# A minibinder for a bacterial NERD domain protein

The target is a NERD domain-containing protein from bacteria; the name is short for nuclease-related domain. The sequence used may be one domain of a longer protein.

Target sequence: MSHLQVDSLRFTFAPTVVAQRYDTWQHYTTVWNAAGRQKGIDVVAVESVAASTTTWLIEAKDFRIITQPPRPSNIAGLPKTVADKVRDTVTGLADAALNAADAAEKNHATNALAAPAKRVVLHLEPHVGPHSVLFPAGFSASVLQQLKQLVNTIDPNPLVLNIANTPAAGVPWSVA

The binder is a small helical protein.

Starting binder sequence: SRRRIRRLRRRLARKADRRVPYLSPDKRARVVAEALLVVMMSPENADDDAFMDRLIDVVAEWYQ

Predicted complex (target, then binder):
Amino acid sequence: MSHLQVDSLRFTFAPTVVAQRYDTWQHYTTVWNAAGRQKGIDVVAVESVAASTTTWLIEAKDFRIITQPPRPSNIAGLPKTVADKVRDTVTGLADAALNAADAAEKNHATNALAAPAKRVVLHLEPHVGPHSVLFPAGFSASVLQQLKQLVNTIDPNPLVLNIANTPAAGVPWSVA
Amino acid sequence: SRRRIRRLRRRLARKADRRVPYLSPDKRARVVAEALLVVMMSPENADDDAFMDRLIDVVAEWYQ
Repeated sequence: MSHLQVDSLRFTFAPTVVAQRYDTWQHYTTVWNAAGRQKGIDVVAVESVAASTTTWLIEAKDFRIITQPPRPSNIAGLPKTVADKVRDTVTGLADAALNAADAAEKNHATNALAAPAKRVVLHLEPHVGPHSVLFPAGFSASVLQQLKQLVNTIDPNPLVLNIANTPAAGVPWSVA
Repeated sequence: SRRRIRRLRRRLARKADRRVPYLSPDKRARVVAEALLVVMMSPENADDDAFMDRLIDVVAEWYQ
């Protein structure tokens, strides 16, 4: 079992998974995004089961902890923001596989790119306090529908998950 | 449809005029535009006046 913290969310991965916080890589912070113009997802996880590998590209957004309402335009723009992060991450992994100074980052990038299946996951916790009107029923389904269009060339079947529905999704991790 | 969106916007505009009259016309228009984005993500709430009133109030917090 391995654990990764993303803000207030603790991801626990099955032993078949090697997962890293991509946006904390030395290559990402000092080279790829040194100018602050690139985007990176939170977690790159490589799952190996039998002779098959899958790369899971995971972004986490936890709106439960906000004290000020987010702008509706940022909420409506979330699928594009995630899709942009996914695309920039794939390009950034390609650069890291060639150029990363840290051997562990270089090897993880190489393995992540080599996986024949790449899956996109948005872990989304809507706000449940006084601003919950901004996250109405159907919000997650609307986000999924838009995300599906935006990342189709990478993953035609992305996931939008939360703590409650992650176990039923059959992914090799849990979140608390 | 475009007709439904225009009706929703007008309804939200009337609500904003009543609920946040202290905001300038430009700010109320921004509140309406942003509230409309949320209603369009959850069309089943479009006939719920209490929902739309709360939505106007929450969105207006950005412009106070």

The site on the target is mostly greasy. One helix offers Pro72, Ser73, Ile75 and Ala76, and another offers Val133, Leu134, Phe139 and Ser142. Loops add Pro69, Pro70 and the positively charged Arg71 on one side, and His131, Pro136 and Ala137 on the other.

The starting binder covers this surface with its second and third helices and the loop between them. Its Leu37, Val38 and Met41 lie along the target's helices, while its Phe51, Leu55 and Val58 gather around target Val133. At the edge, its Glu34 forms a salt bridge with target Arg71, and its Trp62 lies across the proline-rich loop.

All structures here are computed, and each effect is inferred by comparing a prediction model's scores for the interface; nothing is measured. The starting design is the first current lead.

## Glu44 to Gly, with Arg54 to Asn

This candidate edits Glu44 in the binder's loop and Arg54 in its third helix. Predicted affinity is essentially unchanged, and the current lead stays. Glu44 only grazes target Ala137 and Gly138, and Gly44 loses even that. Asn54 still rests on target Val133, as Arg54 does. The edits probably matter little because one contact is marginal and the other survives.

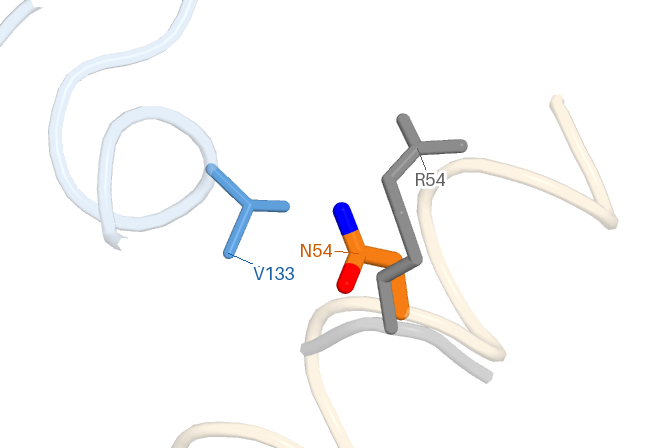
Close-up of binder Arg54 to Asn beside target Val133, with the old side chain gray, the new one orange and the target's residue blue. Only one of the repeated predictions is pictured each time, with dashes for its possible hydrogen bonds; some don't hold up in repeat predictions, and the text doesn't count them.

## Leu37 to Ala, with Leu55 to Lys

Leu37 sits in helix 2 and Leu55 in helix 3. With both edited, the candidate is a far poorer predicted binder, so the lead stays. In the lead, Leu37 covers target Ser73 and Ala76, and Leu55 presses on target Val133. The variant's complex is not predicted with confidence, so its new contacts cannot be read. Both edits remove greasy surface from a greasy site, which likely hurts, though their shares are not separable.

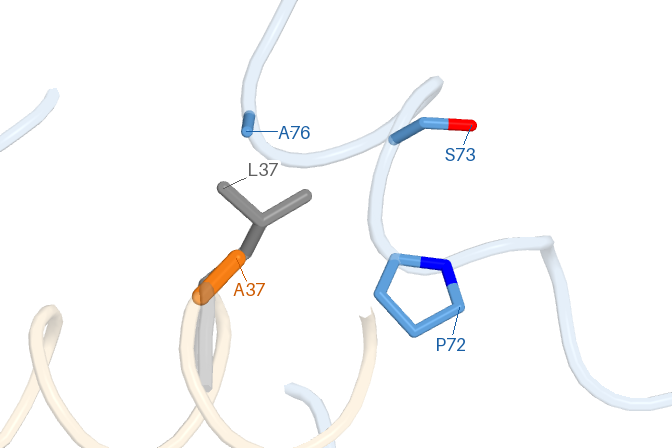
Close-up of binder Leu37 to Ala, laid onto the earlier design's pose, with target Pro72, Ser73 and Ala76.

## Glu34 to His, with Trp62 to Met

These edits fall at the proline-rich edge of the site. The result is a large predicted loss, and the lead is kept. Glu34 pairs with target Arg71 and touches Pro72; Trp62 spans target Gln68 to Arg71 and hydrogen-bonds to the backbone of Pro69. No trustworthy arrangement is predicted for the variant. Losing the negative charge facing Arg71 may contribute, but the edits are not tested apart.

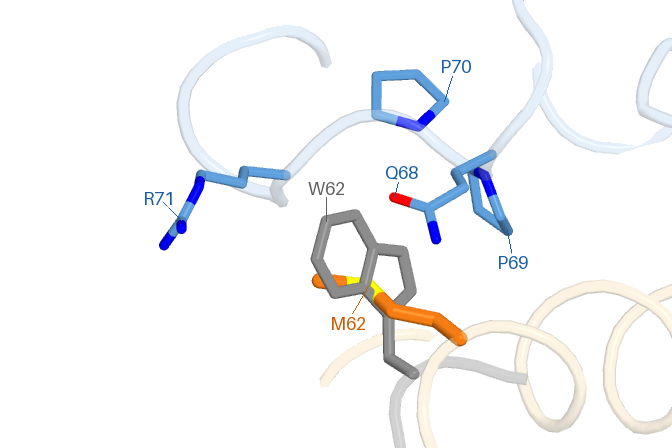
Close-up of binder Trp62 to Met, with target Gln68, Pro69, Pro70 and Arg71.

## Asn45 to Val, with Glu61 to Gln

Here the loop residue Asn45 and the helix 3 residue Glu61 change, and predicted affinity stays level. The lead is not replaced. Val45 brushes target Pro136 just as Asn45 does, and Gln61 keeps Glu61's contact with target Pro69. Elsewhere, binder Glu34 gains hydrogen bonds to target Ser73, while Phe51 loses Pro136 and Leu55 loses Val133. These shifts may roughly cancel.

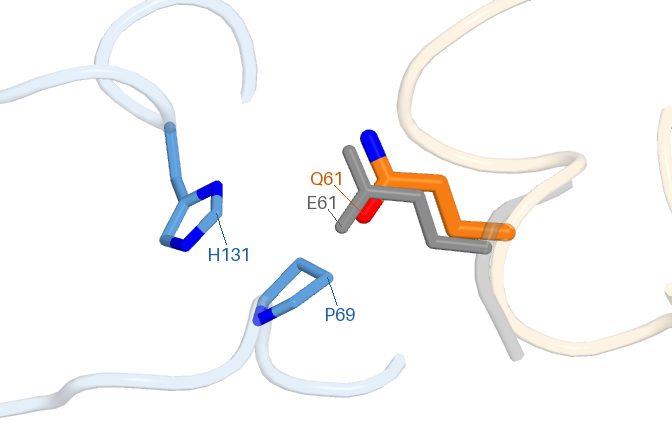
Close-up of binder Glu61 to Gln, with target Pro69 and His131.

## Arg54 to Ile, with Leu55 to Tyr and Tyr63 to Arg

All three edits lie in helix 3. Predicted affinity is much lower, leaving the lead in place. Arg54 and Leu55 both rest on target Val133, and Tyr63 hydrogen-bonds to target Arg71. The edited complex has no reliable predicted geometry. One plausible factor is that Arg63 brings positive charge towards the positive Arg71, but the loss belongs to the set as a whole.

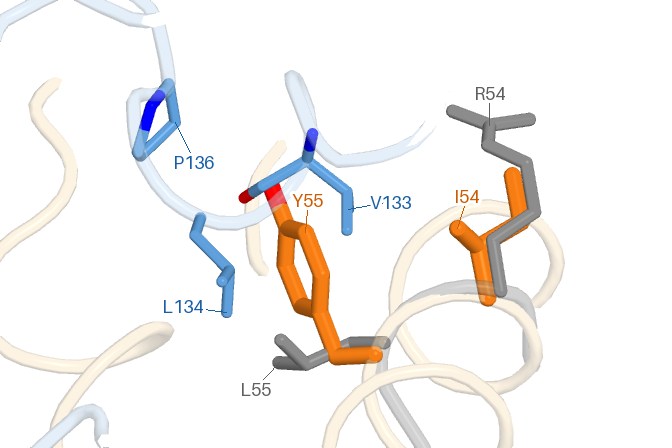
Close-up of binder Leu55 to Tyr and Arg54 to Ile, laid onto the earlier design's pose, with target Val133, Leu134 and Pro136.

## Ile5 to Thr, with Val38 to Ile

Ile5 is in helix 1, away from the target, and Val38 is in the middle of helix 2. Together the edits give a large predicted gain, and this candidate becomes the current lead. Position 5 has no steady target contact before or after. Ile38 keeps Val38's contacts with target Pro72, Leu134 and Pro136 and adds Ile75. The larger greasy side chain is the likelier source of the gain, although Val38 to Ile is not tested alone.

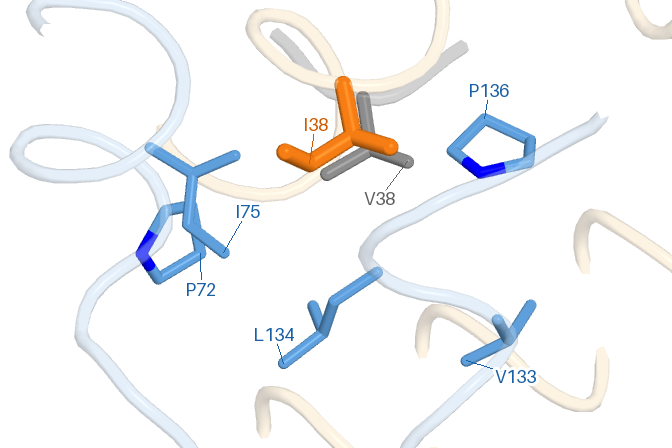
Close-up of binder Val38 to Ile, with target Pro72, Ile75, Val133, Leu134 and Pro136.

## Glu34 to Asp, with Glu44 to Arg and Tyr63 to Lys

Measured against the new lead, this set makes a poorer predicted binder and is not carried forward. Asp34 still touches target Pro72 but no longer forms the salt bridge with Arg71. Arg44 keeps its place against target Ala137, and Asn45 gains a hydrogen bond to that residue's backbone. Lys63 loses Tyr63's hydrogen bond to Arg71, and its positive charge may be unwelcome there.

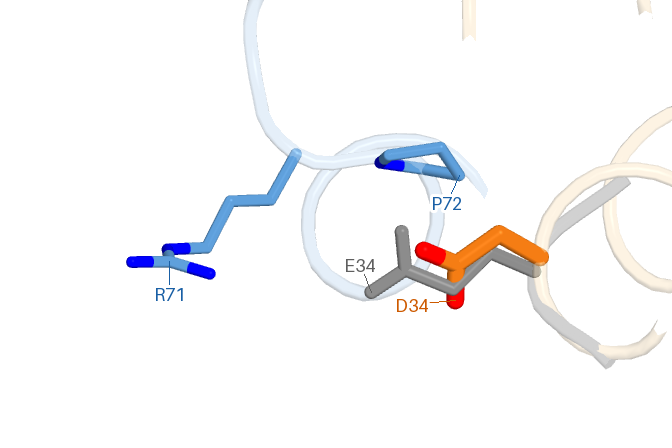
Close-up of binder Glu34 to Asp, with target Arg71 and Pro72.

## Asn45 to Tyr, with Ala50 to Glu

This candidate edits the loop and helix 3. It shows a predicted loss, so the lead remains. Asn45 only grazes target Pro136 and Ala137, whereas Tyr45 sits firmly against both and hydrogen-bonds to the backbone of Ala137. Position 50 has no steady target contact either way. The contacts therefore do not explain the result.

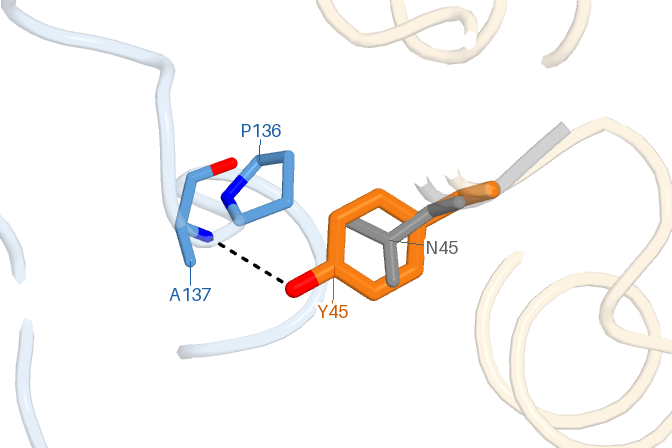
Close-up of binder Asn45 to Tyr, with target Pro136 and Ala137.

## Glu34 to Asp, with Glu61 to Gln

Predicted affinity is about the same as the lead's, and the lead stays. Asp34 keeps the contact with target Pro72 but gives up the salt bridge with Arg71; Gln61 holds on to target Pro69. Binder Trp62 gains a hydrogen bond to the backbone of Pro70, while Tyr63 loses its bond to Arg71. Small gains and losses may offset each other.

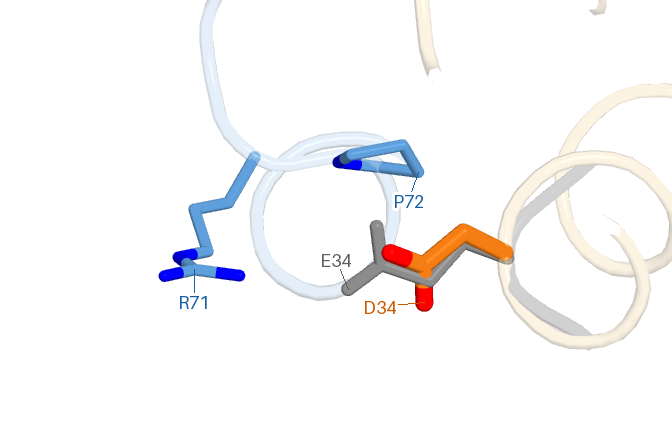
Close-up of binder Glu34 to Asp in this second pairing, with target Arg71 and Pro72.

## Glu44 to Leu, with Phe51 to Tyr and Leu55 to His

One loop edit joins two in helix 3, and the candidate is a far poorer predicted binder. The lead is unchanged. Phe51 lies against target Val133 and Pro136, Leu55 against Val133, and Glu44 against Ala137. The variant's placement is too uncertain to read. Tyr51 and His55 both add polarity beside greasy target residues, a likely but unseparated cause.

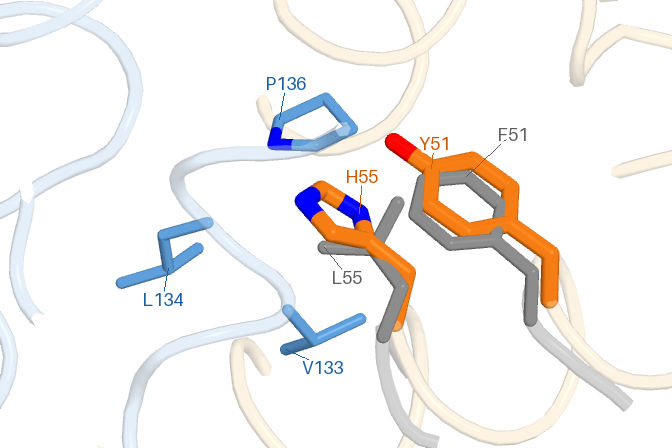
Close-up of binder Phe51 to Tyr and Leu55 to His, with target Val133, Leu134 and Pro136.

## Met40 to Leu, with Glu61 to Gln and Trp62 to Leu

With these edits in helices 2 and 3, predicted affinity is higher, and the candidate becomes the current lead. Position 40 has no steady target contact, and Gln61 keeps target Pro69. Leu62 touches only Pro69 and Arg71, giving up Trp62's wider reach and its hydrogen bond. Glu34 gains a hydrogen bond to the backbone of target Ser73. Fewer contacts at position 62 do not by themselves explain a gain, and no single edit can claim it.

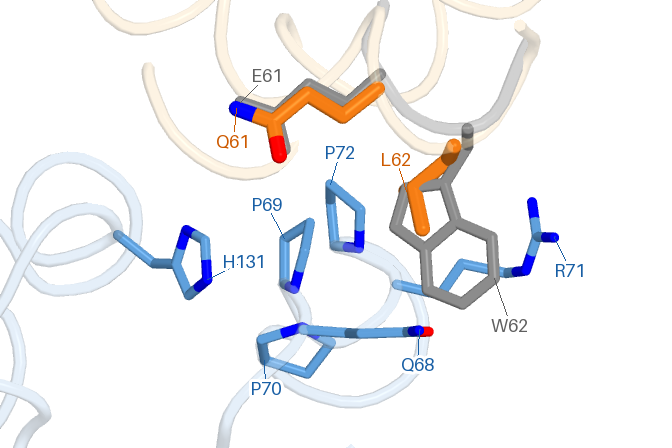
Close-up of binder Trp62 to Leu and Glu61 to Gln, with target Gln68, Pro69, Pro70, Arg71, Pro72 and His131.

## Phe51 to Trp, with Leu55 to Pro and Val58 to Pro

All three edits fall in helix 3, and they bring a large predicted loss. The lead holds. Phe51, Leu55 and Val58 share target Val133, and Val58 also reaches Pro69, His131 and Leu134. The edited complex cannot be placed with confidence. Proline disrupts helices, so two of them here probably disturb the surface that carries these contacts.

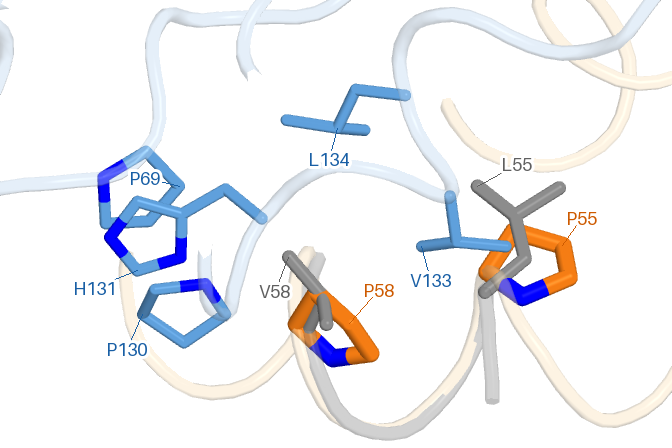
Close-up of binder Val58 to Pro and Leu55 to Pro, laid onto the earlier design's pose, with target Pro69, Pro130, His131, Val133 and Leu134.

## Glu34 to Asp, with Ser42 to Ala

This pair is a better predicted binder than the lead and replaces it. Asp34 keeps target Pro72 but loses Glu34's salt bridge with Arg71 and its hydrogen bond to Ser73. Ala42 stays against target Pro136 without Ser42's hydrogen bond to the backbone of Ala137. Asn45 now bonds to that backbone instead, and Leu62 adds Pro72, while Tyr63 loses Arg71. The new contacts may compensate, but they do not clearly explain a net gain.

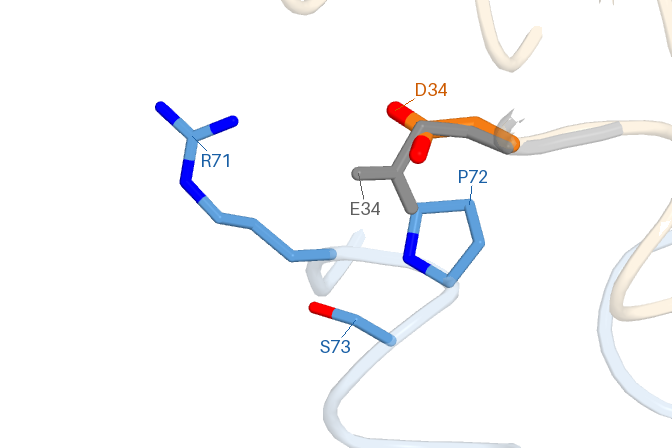
Close-up of binder Glu34 to Asp, with target Arg71, Pro72 and Ser73.

## Asn45 to Leu, with Leu62 to Trp

One edit changes the loop, and the other restores the starting Trp62. The candidate has lower predicted affinity, so the lead remains. Leu45 only skims target Pro136 and Ala137, and its greasy side chain cannot replace Asn45's hydrogen bond, a likely part of the loss. Trp62 regains Pro70 and a hydrogen bond to the backbone of Pro69 but gives up Pro72. Arg54 also loses Val133, and Val58 loses His131.

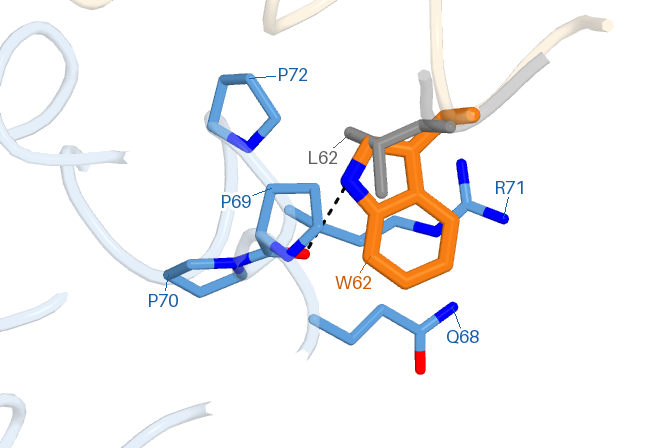
Close-up of binder Leu62 to Trp, with target Gln68, Pro69, Pro70, Arg71 and Pro72.

## Asp34 to Gln, with Met41 to Glu and Leu55 to Trp

These edits span helices 2 and 3 and produce a much poorer predicted binder. The lead stays. Asp34 touches target Pro72, Leu55 touches Val133, and Met41 lies against Ala76 and Phe139 while its backbone hydrogen-bonds to Ser142. The variant yields no dependable complex. Glu41 would set a negative charge against greasy residues, a probable contributor among three.

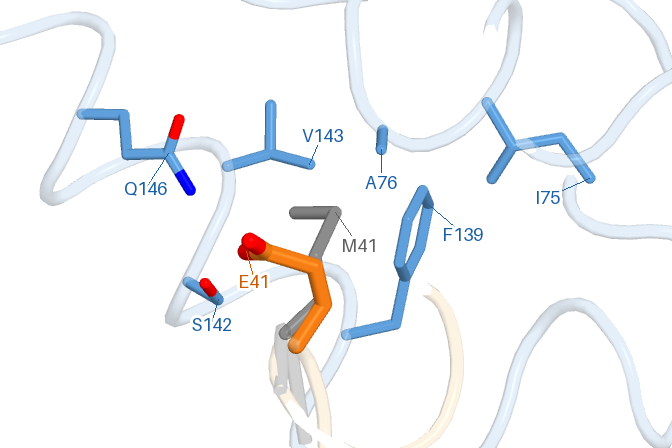
Close-up of binder Met41 to Glu, laid onto the earlier design's pose, with target Ile75, Ala76, Phe139, Ser142, Val143 and Gln146.

## Asp34 to Ile, with Met41 to Tyr and Arg54 to Leu

Again the outcome is a large predicted loss, and the lead is retained. Besides the contacts of Asp34 and Met41 just described, Arg54 rests on target Val133 and hydrogen-bonds to the backbone of Pro130. The edited binder's position is not predicted reliably. Tyr41 is bulkier and more polar than Met41, which may suit the greasy patch poorly, but the edits are not separated.

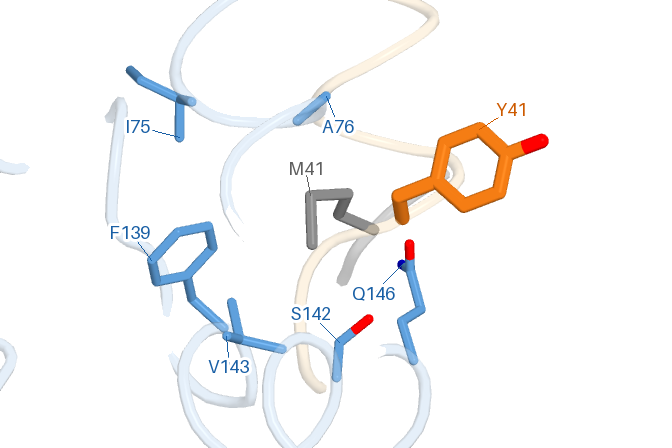
Close-up of binder Met41 to Tyr, laid onto the earlier design's pose, with target Ile75, Ala76, Phe139, Ser142, Val143 and Gln146.

## Ile38 to Leu, with Glu44 to Lys

Predicted affinity falls sharply, and the lead is kept. Here the contacts can still be read. Leu38 holds target Pro72, Ile75 and Leu134 but loses Pro136. Lys44 loses Glu44's faint touch on Ala137 and Gly138, and Asn45 loses its hydrogen bond to Ala137. Leucine matches isoleucine in size but not in shape, which may explain the lost contact, though not necessarily the whole drop.

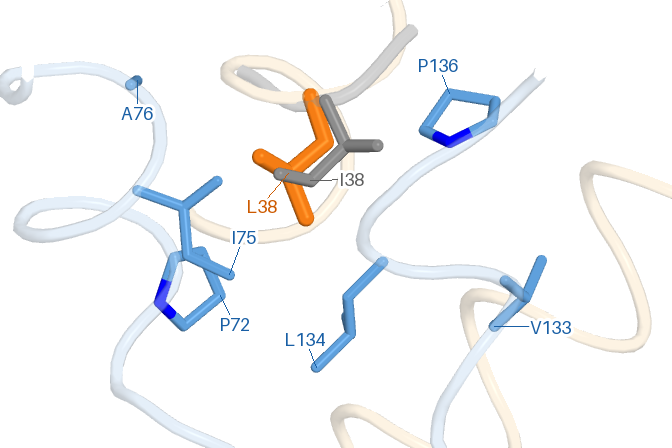
Close-up of binder Ile38 to Leu, with target Pro72, Ile75, Ala76, Val133, Leu134 and Pro136.

## The overall best candidate

The best predicted binder is the lead set by Glu34 to Asp with Ser42 to Ala. It also carries Ile5 to Thr, Val38 to Ile, Met40 to Leu, Glu61 to Gln and Trp62 to Leu, and its predicted gain over the starting design is large.

Final binder sequence: SRRRTRRLRRRLARKADRRVPYLSPDKRARVVADALLIVLMAPENADDDAFMDRLIDVVAQLYQ

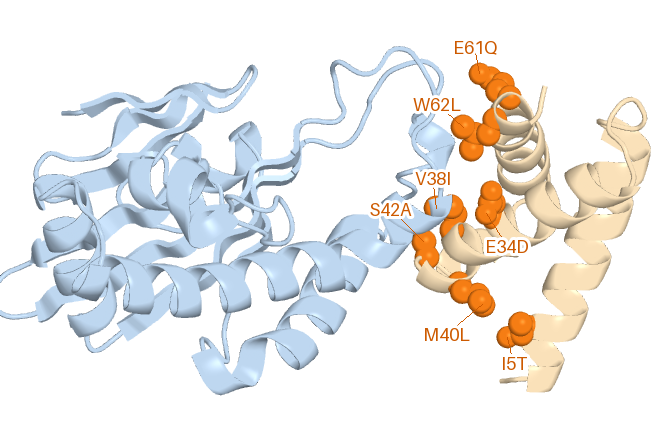
The whole final complex, with the target pale blue, the binder pale orange and the side chains that differ from the start as orange spheres.

## What this target wants from a binder

The predictions favor a greasy core. In helix 2, that means Leu37, Ile38 and Met41 against the target's Pro72 to Ala76 helix and Phe139. Ile38 has the strongest support, since it arrives with a large predicted gain and its exchange for leucine accompanies a large loss. In helix 3, Phe51, Leu55 and Val58 surround target Val133. Polar, charged or proline replacements in this core appear only in sets with large predicted losses, as do tryptophans at 51 and 55, so these are best avoided, though no such edit is tested alone.

At the edge, position 34 favors an acidic residue: Asp is in the best design, while His, Gln and Ile appear only in poor sets. Leu62 is favored over Trp62, with some doubt because other edits came along each time. Position 61 accepts Gln, and extra positive charge at 63, near target Arg71, looks unwise.

In the loop, Ala42 is compatible with the best result, and Asn45 is worth keeping for its hydrogen bond to target Ala137. Position 54 tolerates Asn, but Ile and Leu there occur only in sets with large predicted losses.